# Reviewing nanobody mutations against the KorC repressor

Target, the KorC repressor protein of Halopseudomonas xinjiangensis (possibly one domain of it): MEIPPPYTPKQAYVPTVSLLPYDGGWQAPDREAVRAVLTKAKLDPRLASDFLGVSRKEVNRWTTGEGDVPFACWALLCWRAGVGFTEVWW

Starting nanobody: QVQLQESGGGLVQAGGSLRLSCAASGSISSKDDMGWYRQAPGKEREQVAGIYGDGSTDYADSVKGRFTISRDNDTVYLQMNSLKPEDTAVYYCAATSFDADVENGFTDYWGQGTQVTVSS

Modelled complex:
């Protein structure tokens, strides 16, 4: 079993509704989930921008909560972070 | 370990201008994201402007064309022109840092705020 860190009430938070298929009730995650997945993927906002092919402005809107991450971007981030399921992709 | 200090607030007549400054101390870098938020009495805090590590900027629709955010090393500025009474609020400087080597890699920092009052 992993030893939990001394204090991190938000570690590994990914809402289950954000892992649904888009037509299966998908809801965009909040900024805390975006931040958690980016951290797990080891992607700072610049690297995330490059990985996804989107602007820094778009990524920063997701990490501040000023905009929702699109489904496809979120699926790629979760895939990169090792979160969610791979069978949906094929 | 980041401390943010705002300055430049005050009382101004509608149509006037103010320039806010935010001095960052500690381990903030030019690659960290910074921005300005505001909160009017009885309202939720809202983002006014952001400036990011690559120099790109973002603005709330309500201030586009009137406000300009800029950065000089560890100091971020908000030039506010054509001020309206609706712009009256406490303005907060904010910064966000990222460290991939800890589980909660994002850390937010806030200044204490500076009052901006726009009279009609």
């Amino acid at each position: 079993m992993e030893i939990p860190p001394p204090y991190t009430p938000k570690q590994a938070y990914v809402p289950t509704v954000s892992l649904l298929p888009y037509d299966g009730g998908w809801q965009a995650p909040d900024r805390e989930a975006v931040r958690a997945v980016l951290t797990k993927a080891k992607l700072d906002p610049r690297l995330a921008s490059d990985f996804l092919g989107v602007s820094r402005k778009e990524v920063n809107r997701w990490t501040t909560g000023e905009g929702d991450v699109p489904f496809a971007c979120w699926a790629l981030l979760c895939w990169r972070a090792g979160v969610g399921f791979t069978e949906v992709w094929w | 370990q980041v401390q943010l200090q705002e300055s430049g607030g005050g009382l101004v007549q509608a149509g006037g201008s103010l320039r806010l400054s935010c001095a960052a101390s500690g381990s903030i870098s030019s690659k960290d994201d910074m921005g300005w938020y505001r909160q009017a009495p009885g309202k939720e805090r809202e983002q006014v402007a952001g400036i990011y590590g690559d120099g790109s900027t973002d603005y709330a629709d309500s201030v586009k064309g009137r406000f300009t955010i800029s950065r000089d090393n560890d100091t971020v500025y908000l030039q506010m022109n054509s001020l309206k009474p609706e712009d009256t609020a406490v303005y907060y400087c904010a910064a966000t840092s990222f460290d991939a080597d800890v589980e909660n890699g994002f850390t937010d920092y806030w200044g204490q705020g500076t009052q901006v009052t726009v009279s009609s």

Residues are numbered sequentially along each chain, not by an antibody scheme. All structures and effects on binding here are a structure prediction model's estimates, presumably reasonable but never measured.

The site was a largely helical, positively charged surface. From the binder's CDR3, Phe98 lay against target Leu38, Thr39, Leu43 and Asp44, and Phe106 against target Arg35, Leu38, Pro45 and Thr63. The backbones of binder Ala100 and Gly105 hydrogen-bonded to target Lys42 and Thr39, respectively. Binder Tyr52 rested on target Arg56, Lys57 and Asn60. Salt bridges joined binder Asp33 to target Arg56, Asp58 to Lys57, and Asp108 to Arg31 and Arg35.

## Step 1: D32S+T57L+V102L

D32S+T57L+V102L was predicted to bind more tightly than the starting nanobody and was carried forward. Binder positions 32 (CDR1) and 57 (CDR2) had no lasting target contact before or after, and Leu102 (CDR3) grazed target Thr39 as valine had. Binder Ala100 lost its backbone hydrogen bond to target Lys42. The contacts did not explain the gain.

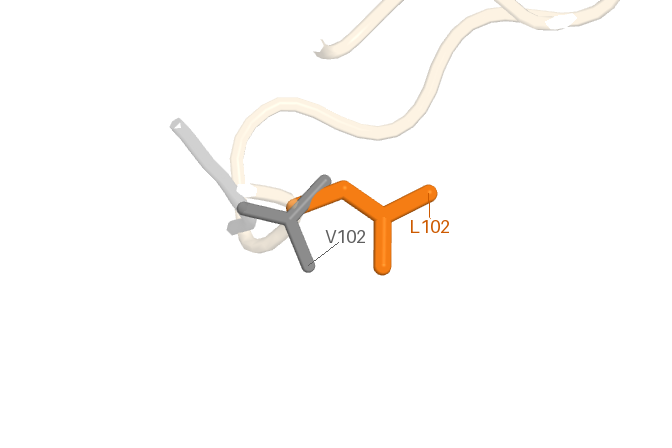
V102L, with the old side chain gray and the new one orange; target residues, blue in the close-ups, are too distant to appear here. Here and below, any dashes link polar atoms that lie close in one sampled model; a bond that most other predictions lack is treated as absent in the text.

## Step 2: K31V+Y52G+G53N

With K31V+Y52G+G53N the modelled interaction got stronger, making this the best design so far. Binder position 31 stayed off the target. Removing the Tyr52 ring gave up packing against target Arg56 and Asn60 and a hydrogen bond to the latter, while binder Phe98 lost touch with target Pro45.

In exchange, binder Asn53 and the Ser32 backbone hydrogen-bonded to target Arg56, and binder Asp33 to target Asn60. Losing the bulky ring may have let these polar groups approach, though no mutation was tested alone.

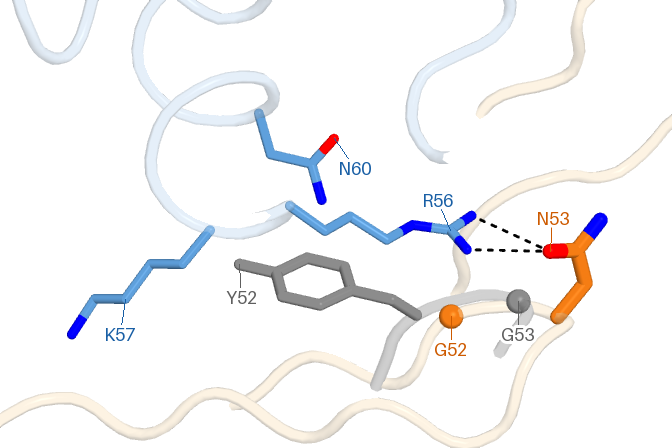
Y52G+G53N beside target Arg56, Lys57 and Asn60.

## Step 3: D33L+D58W

D33L+D58W left predicted binding about unchanged and was not adopted. The binder gave up its salt bridges from these positions to target Arg56 and Lys57, and its hydrogen bonds from Asp33 and the Ser32 backbone. In a shifted pose, Leu33 met target Asn60 and Thr64, Trp58 met target Lys57, Asn60 and Arg61, and binder Gln47 reached target Glu66. Binder Lys64 also moved clear of the like-charged target Lys57. These gains apparently offset the lost polar bonds.

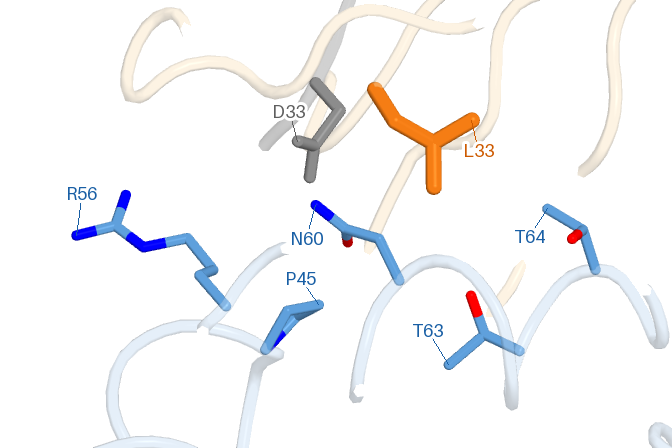
D33L among target Pro45, Arg56, Asn60, Thr63 and Thr64.

## Step 4: D54Y+F98L

D54Y+F98L scored far below the best design so far, which remained that of step 2. The model could not place the variant reliably. Binder Asp54 had sat against target Arg46 and Arg56, forming a salt bridge to the latter that tyrosine cannot make. Leucine also offered less surface than Phe98 to the target patch around Leu43. Either loss could have been responsible.

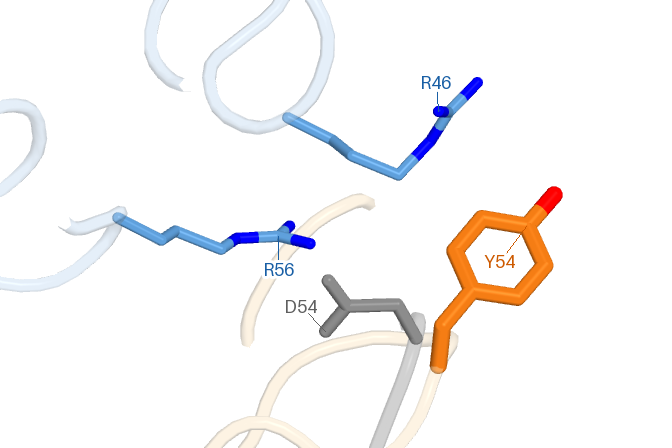
D54Y overlaid on the earlier pose, near target Arg46 and Arg56.

## Step 5: F98N+E103W+N104D

F98N+E103W+N104D was predicted to weaken binding greatly and was discarded. No dependable pose emerged. Binder Glu103 and Asn104 had only skimmed the target, around Thr39, so the likelier cause was exchanging the Phe98 ring for a small amide, poorly suited to target Leu38 and Leu43.

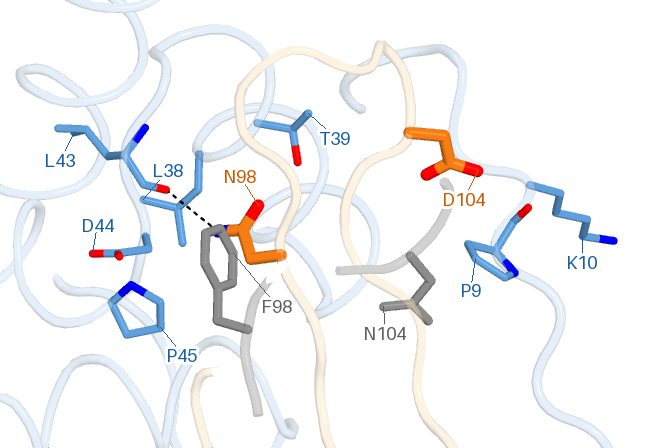
F98N+N104D with target residues including Lys10, Leu38, Thr39 and Leu43.

## Step 6: D58W+F106L+D108S

D58W+F106L+D108S was a much poorer predicted binder and was dropped. Its position on the target was uncertain. Trp58 had been tolerated in step 3, albeit with a different partner, which pointed toward CDR3. There, leucine shrank the side chain lying between target Arg35, Leu38, Pro45 and Thr63, and serine removed the charge that paired with target Arg31 and Arg35.

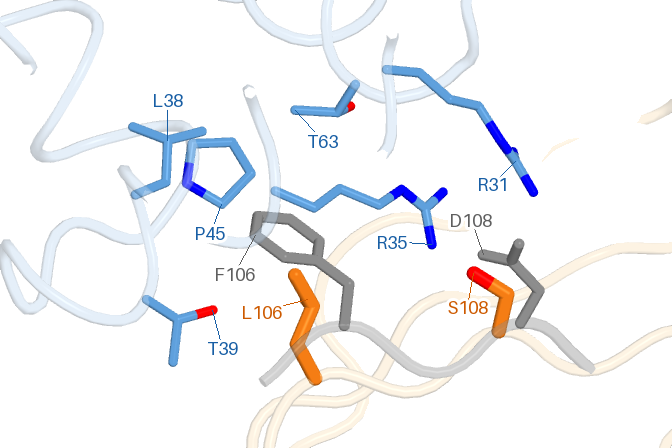
F106L+D108S overlaid on the earlier pose, with target Arg31, Arg35, Leu38, Thr39, Pro45 and Thr63.

## Step 7: S32D+N53G+S56D

For S32D+N53G+S56D, the modelled interaction got much weaker, and the mutations were not kept. Binder Asp32 formed a salt bridge with target Arg56, but gave up serine's backbone hydrogen bond to it and contact with target Pro45. The hydrogen bonds of binder Asn53 and Asp33 also disappeared, while binder position 56 remained peripheral. Extra negative charge seemed a poor substitute for well-placed hydrogen bonds, even beside an arginine.

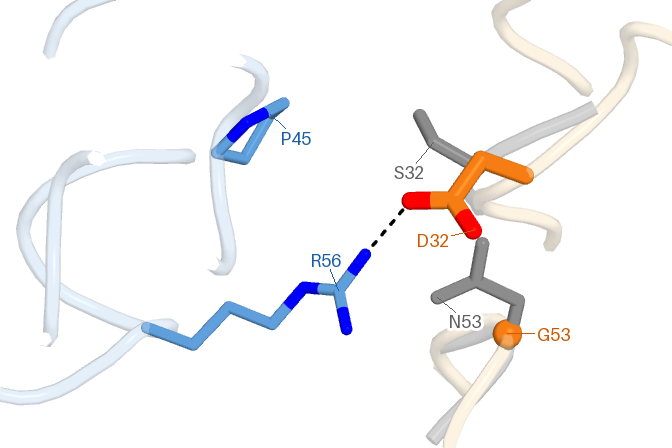
S32D+N53G next to target Pro45 and Arg56.

## Step 8: N53V+F98V

N53V+F98V was predicted to bind far more weakly and was set aside. The model found no trustworthy arrangement. Valine's side chain cannot reproduce the hydrogen bond from binder Asn53 to target Arg56, and was probably too short to span the surface Phe98 had covered.

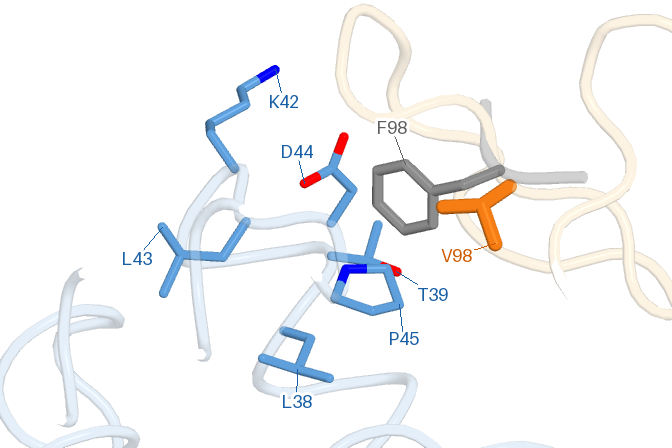
F98V facing target Leu38, Thr39 and Lys42 through Pro45.

## Step 9: S32N+D58E+D108N

The combination S32N+D58E+D108N scored far below the best design so far and was rejected. These mutations looked conservative, yet left the pose unresolved. Binder Asn108 lacked the charge for target Arg31 and Arg35, Glu58 lengthened the partner of target Lys57, and Asn32 added bulk near target Pro45 and Arg56. Their effects could not be separated.

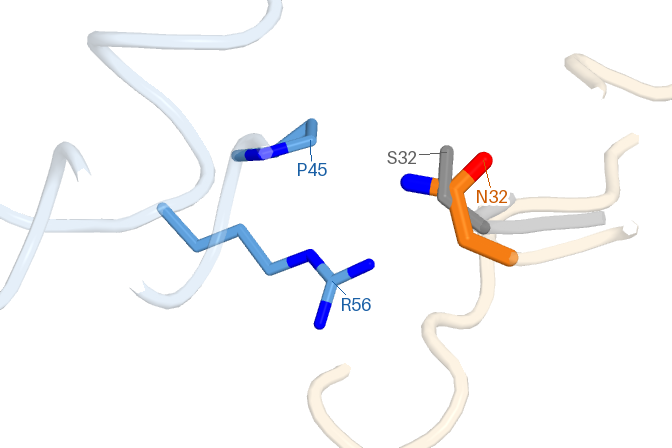
S32N overlaid on the earlier pose, beside target Pro45 and Arg56.

## Step 10: G52D+G105S+F106Y

G52D+G105S+F106Y sharply weakened predicted binding and went no further. Without a reliable pose, the causes were conjectural. Binder Asp52 added charge near target Arg56, and Tyr106 brought a hydroxyl to a partly nonpolar surface. A side chain at binder position 105 may have disturbed the backbone that hydrogen-bonded to target Thr39.

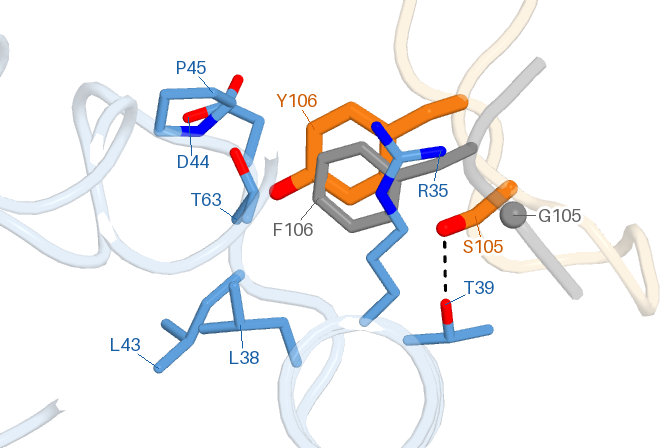
G105S+F106Y with target residues including Arg35, Leu38, Thr39, Pro45 and Thr63.

## Step 11: S32D+G52Y+E103P

S32D+G52Y+E103P was a poorer predicted binder, so the step 2 design stayed. The restored binder Tyr52 again rested on target Arg56 and Asn60, but Asp32 made no lasting contact, and both Asn53 and Asp54 lost their bonds to that arginine. Binder Pro103 only brushed target Thr39. This fitted the idea that the ring competes with the polar groups around target Arg56.

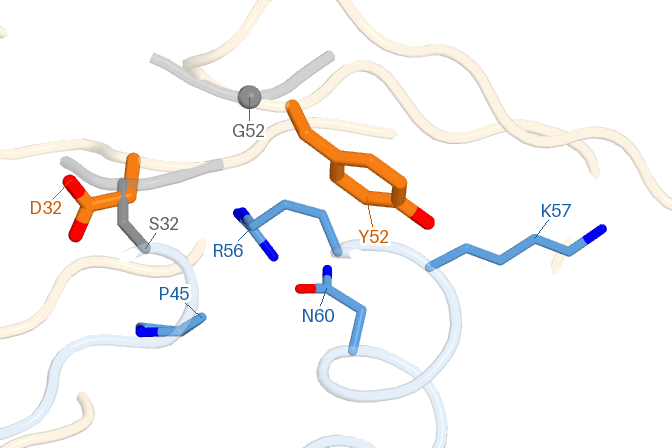
S32D+G52Y near target Pro45, Arg56, Lys57 and Asn60.

## Step 12: S32G+E103Q

S32G+E103Q was predicted to weaken binding and was not retained. Binder Gly32 lost serine's contact with target Pro45 and its backbone hydrogen bond to target Arg56, perhaps through added flexibility. Binder Gln103 still grazed target Thr39 but no longer Lys10. Separating binder Lys64 from target Lys57 apparently did not compensate.

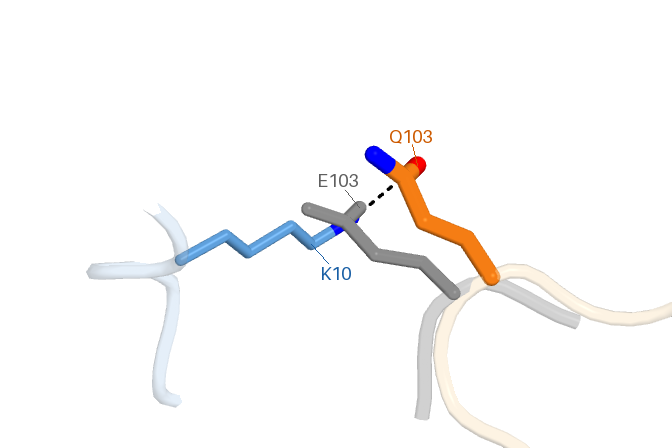
E103Q with target Lys10.

## Step 13: G105D+D108G

After G105D+D108G, the modelled interaction was far weaker, and the pair was discarded. The binder could not be placed with confidence. Its salt bridges to target Arg31 and Arg35 had lost their acid, and a new one at position 105 did not rescue them, possibly because it crowded the backbone contact with target Thr39.

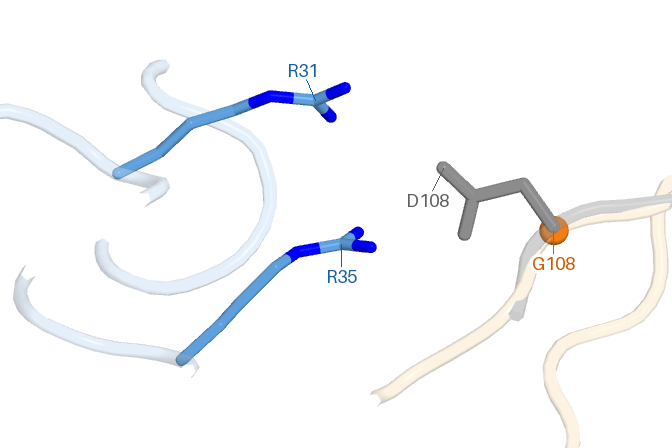
D108G overlaid on the earlier pose, opposite target Arg31 and Arg35.

## Step 14: S97T+N104H

S97T+N104H was predicted to strengthen binding and became the best design so far. Neither new CDR3 residue held a lasting target contact; Asn104 had lightly touched target Glu32, Arg35 and Thr39. Elsewhere, binder Ser32 added a further hydrogen bond to target Arg56. The benefit may have been indirect, through loop shape, but the contacts did not show how.

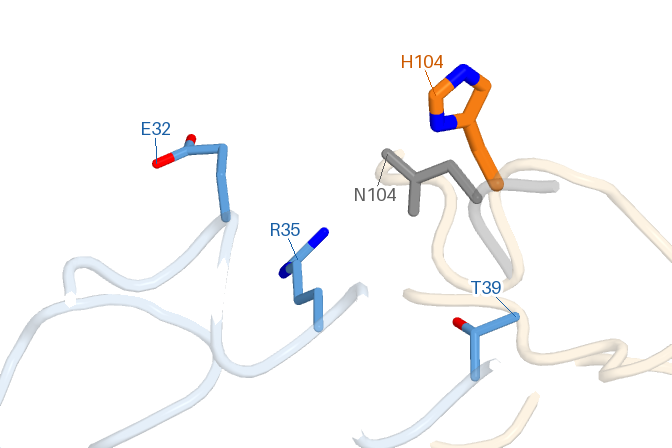
N104H with target Glu32, Arg35 and Thr39.

## Step 15: D33N+F98L+G105Y

D33N+F98L+G105Y scored far below the step 14 design and was dropped. No convincing pose was found. The mutations neutralized a binder salt bridge to target Arg56, removed the ring beside target Leu43, and put a large side chain where glycine had approached target Thr39. Any of these might have contributed.

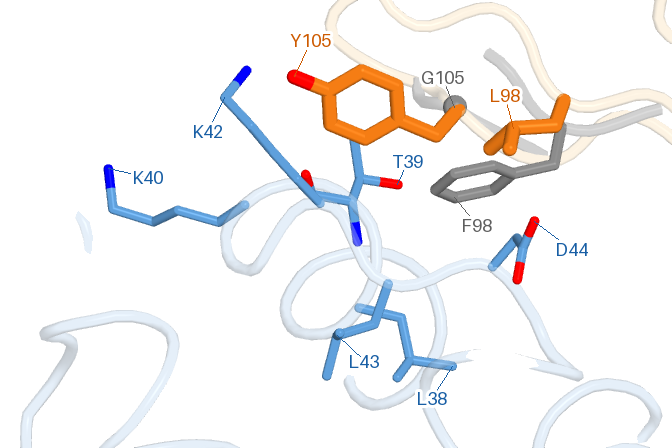
F98L+G105Y overlaid on the earlier pose, with target residues including Thr39, Lys42 and Leu43.

## Step 16: D54Y+F98M

D54Y+F98M was predicted to bind much more weakly and was not kept. As in step 4, the pose was uncertain. Flexible methionine may have been a poor stand-in for a flat ring against target Thr39, Leu43 and Asp44, but the accompanying loss of binder Asp54's salt bridge again confounded the result.

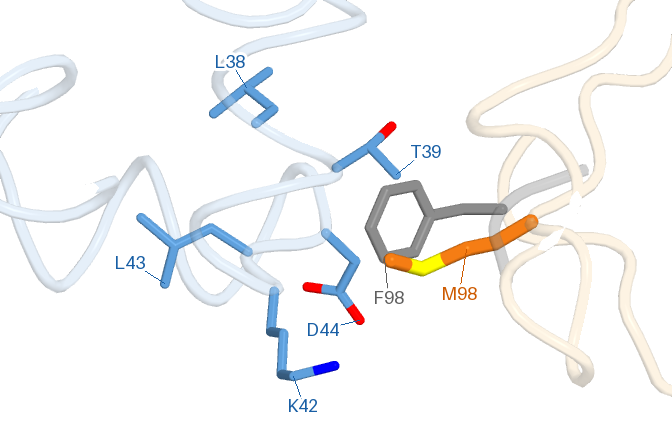
F98M overlaid on the earlier pose, against target Leu38, Thr39 and Lys42 through Asp44.

## Step 17: F98I+F106E+T107W

F98I+F106E+T107W made a far poorer predicted binder and was rejected. The model settled on no dependable placement. Both of these CDR3 phenylalanines were gone, with glutamate presumably ill suited to target Leu38 and Pro45. Tryptophan at binder position 107, previously just within reach of target Arg35, did not make up for them.

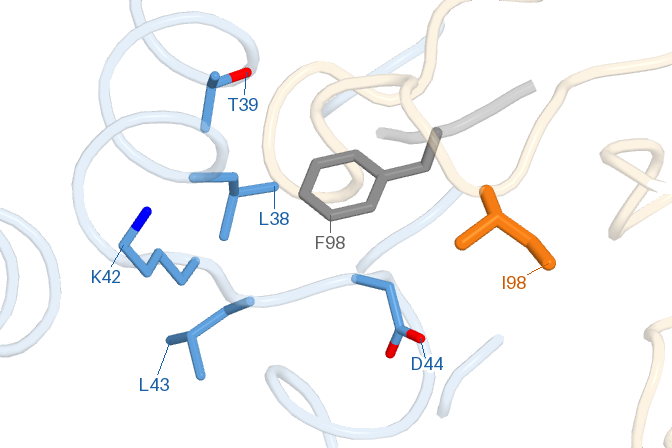
F98I overlaid on the earlier pose, beside target Leu38, Thr39 and Lys42 through Asp44.

## Step 18: Y59R+L102F+G105E

Y59R+L102F+G105E was predicted to weaken binding severely and was set aside. Its pose, too, was unreliable. Binder Tyr59 and Leu102 had made only glancing contacts, with target Lys57 and Thr39 respectively. Arg59 may have repelled that lysine, while Glu105, like earlier replacements for glycine, may have disrupted the backbone hydrogen bond to target Thr39.

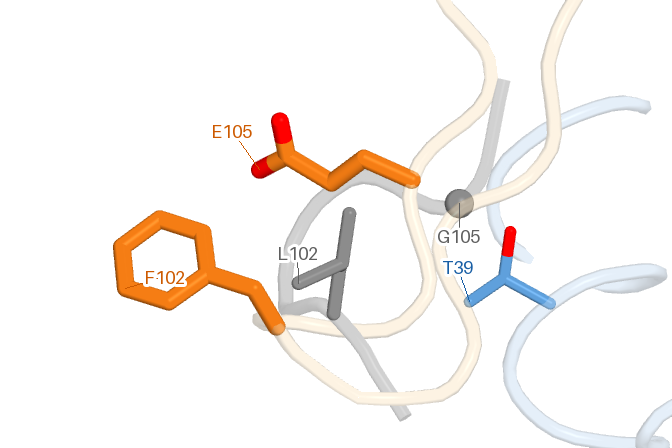
L102F+G105E overlaid on the earlier pose, near target Thr39.

## Step 19: F98W+E103S

With F98W+E103S the modelled interaction got much weaker, and the best design so far stood. Binder Trp98 kept target Leu43 and Asp44 but traded Thr39 for Lys42, which binder Ala100 stopped touching. Binder Ser103 merely brushed target Gln11. The larger ring may have displaced the loop, suggesting that aromatic character alone was not enough.

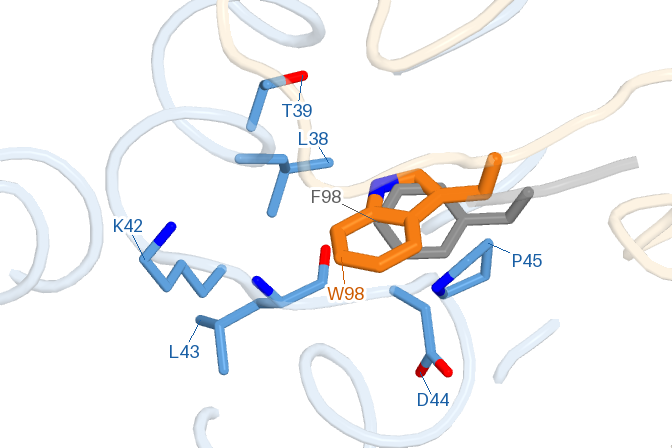
F98W among target Leu38, Thr39 and Lys42 through Pro45.

## The resulting design

The best design overall came from step 14 and carried K31V+D32S+Y52G+G53N+T57L+S97T+V102L+N104H. It was predicted to bind far more tightly than the starting nanobody, with a confidently modelled interface.

Final sequence: QVQLQESGGGLVQAGGSLRLSCAASGSISSVSDMGWYRQAPGKEREQVAGIGNDGSLDYADSVKGRFTISRDNDTVYLQMNSLKPEDTAVYYCAATTFDADLEHGFTDYWGQGTQVTVSS

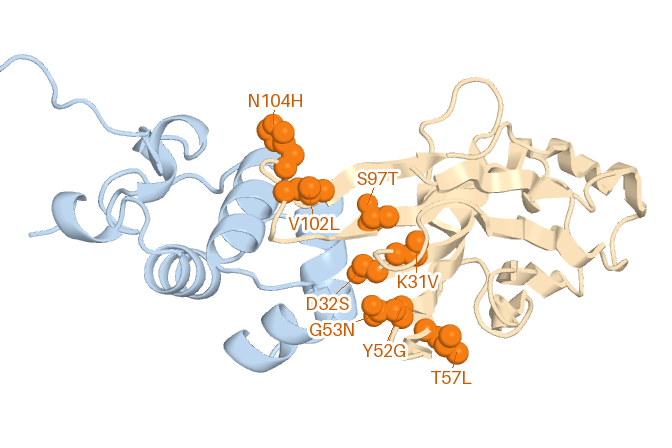
The final complex, with the target pale blue, the binder pale orange and side chains that differ from the start as orange spheres.

## What this target wants from a binder

The predictions favor keeping the binder's CDR3 anchors: Phe98 against target Thr39, Leu43 and Asp44; Phe106 against target Arg35, Leu38, Pro45 and Thr63; Gly105 for its backbone bond to target Thr39; and Asp108 opposite target Arg31 and Arg35. Every variant that altered one was a much poorer predicted binder, although each also carried other mutations.

Around target Arg56, the predictions favor a compact polar cluster of binder Ser32, Asp33, Asn53 and Asp54, with glycine leaving room at position 52. Binder Asp58 suits target Lys57, though it and Asp33 could be exchanged together for hydrophobic residues at no clear predicted cost.

The modelled results argue against resizing the phenylalanines, adding a side chain at 105, neutralizing 108, or trading the hydrogen bonds to target Arg56 for extra charge. The binder's favorable mutations mostly lay at or beyond the edge of the interface, with the CDR3 anchors left intact.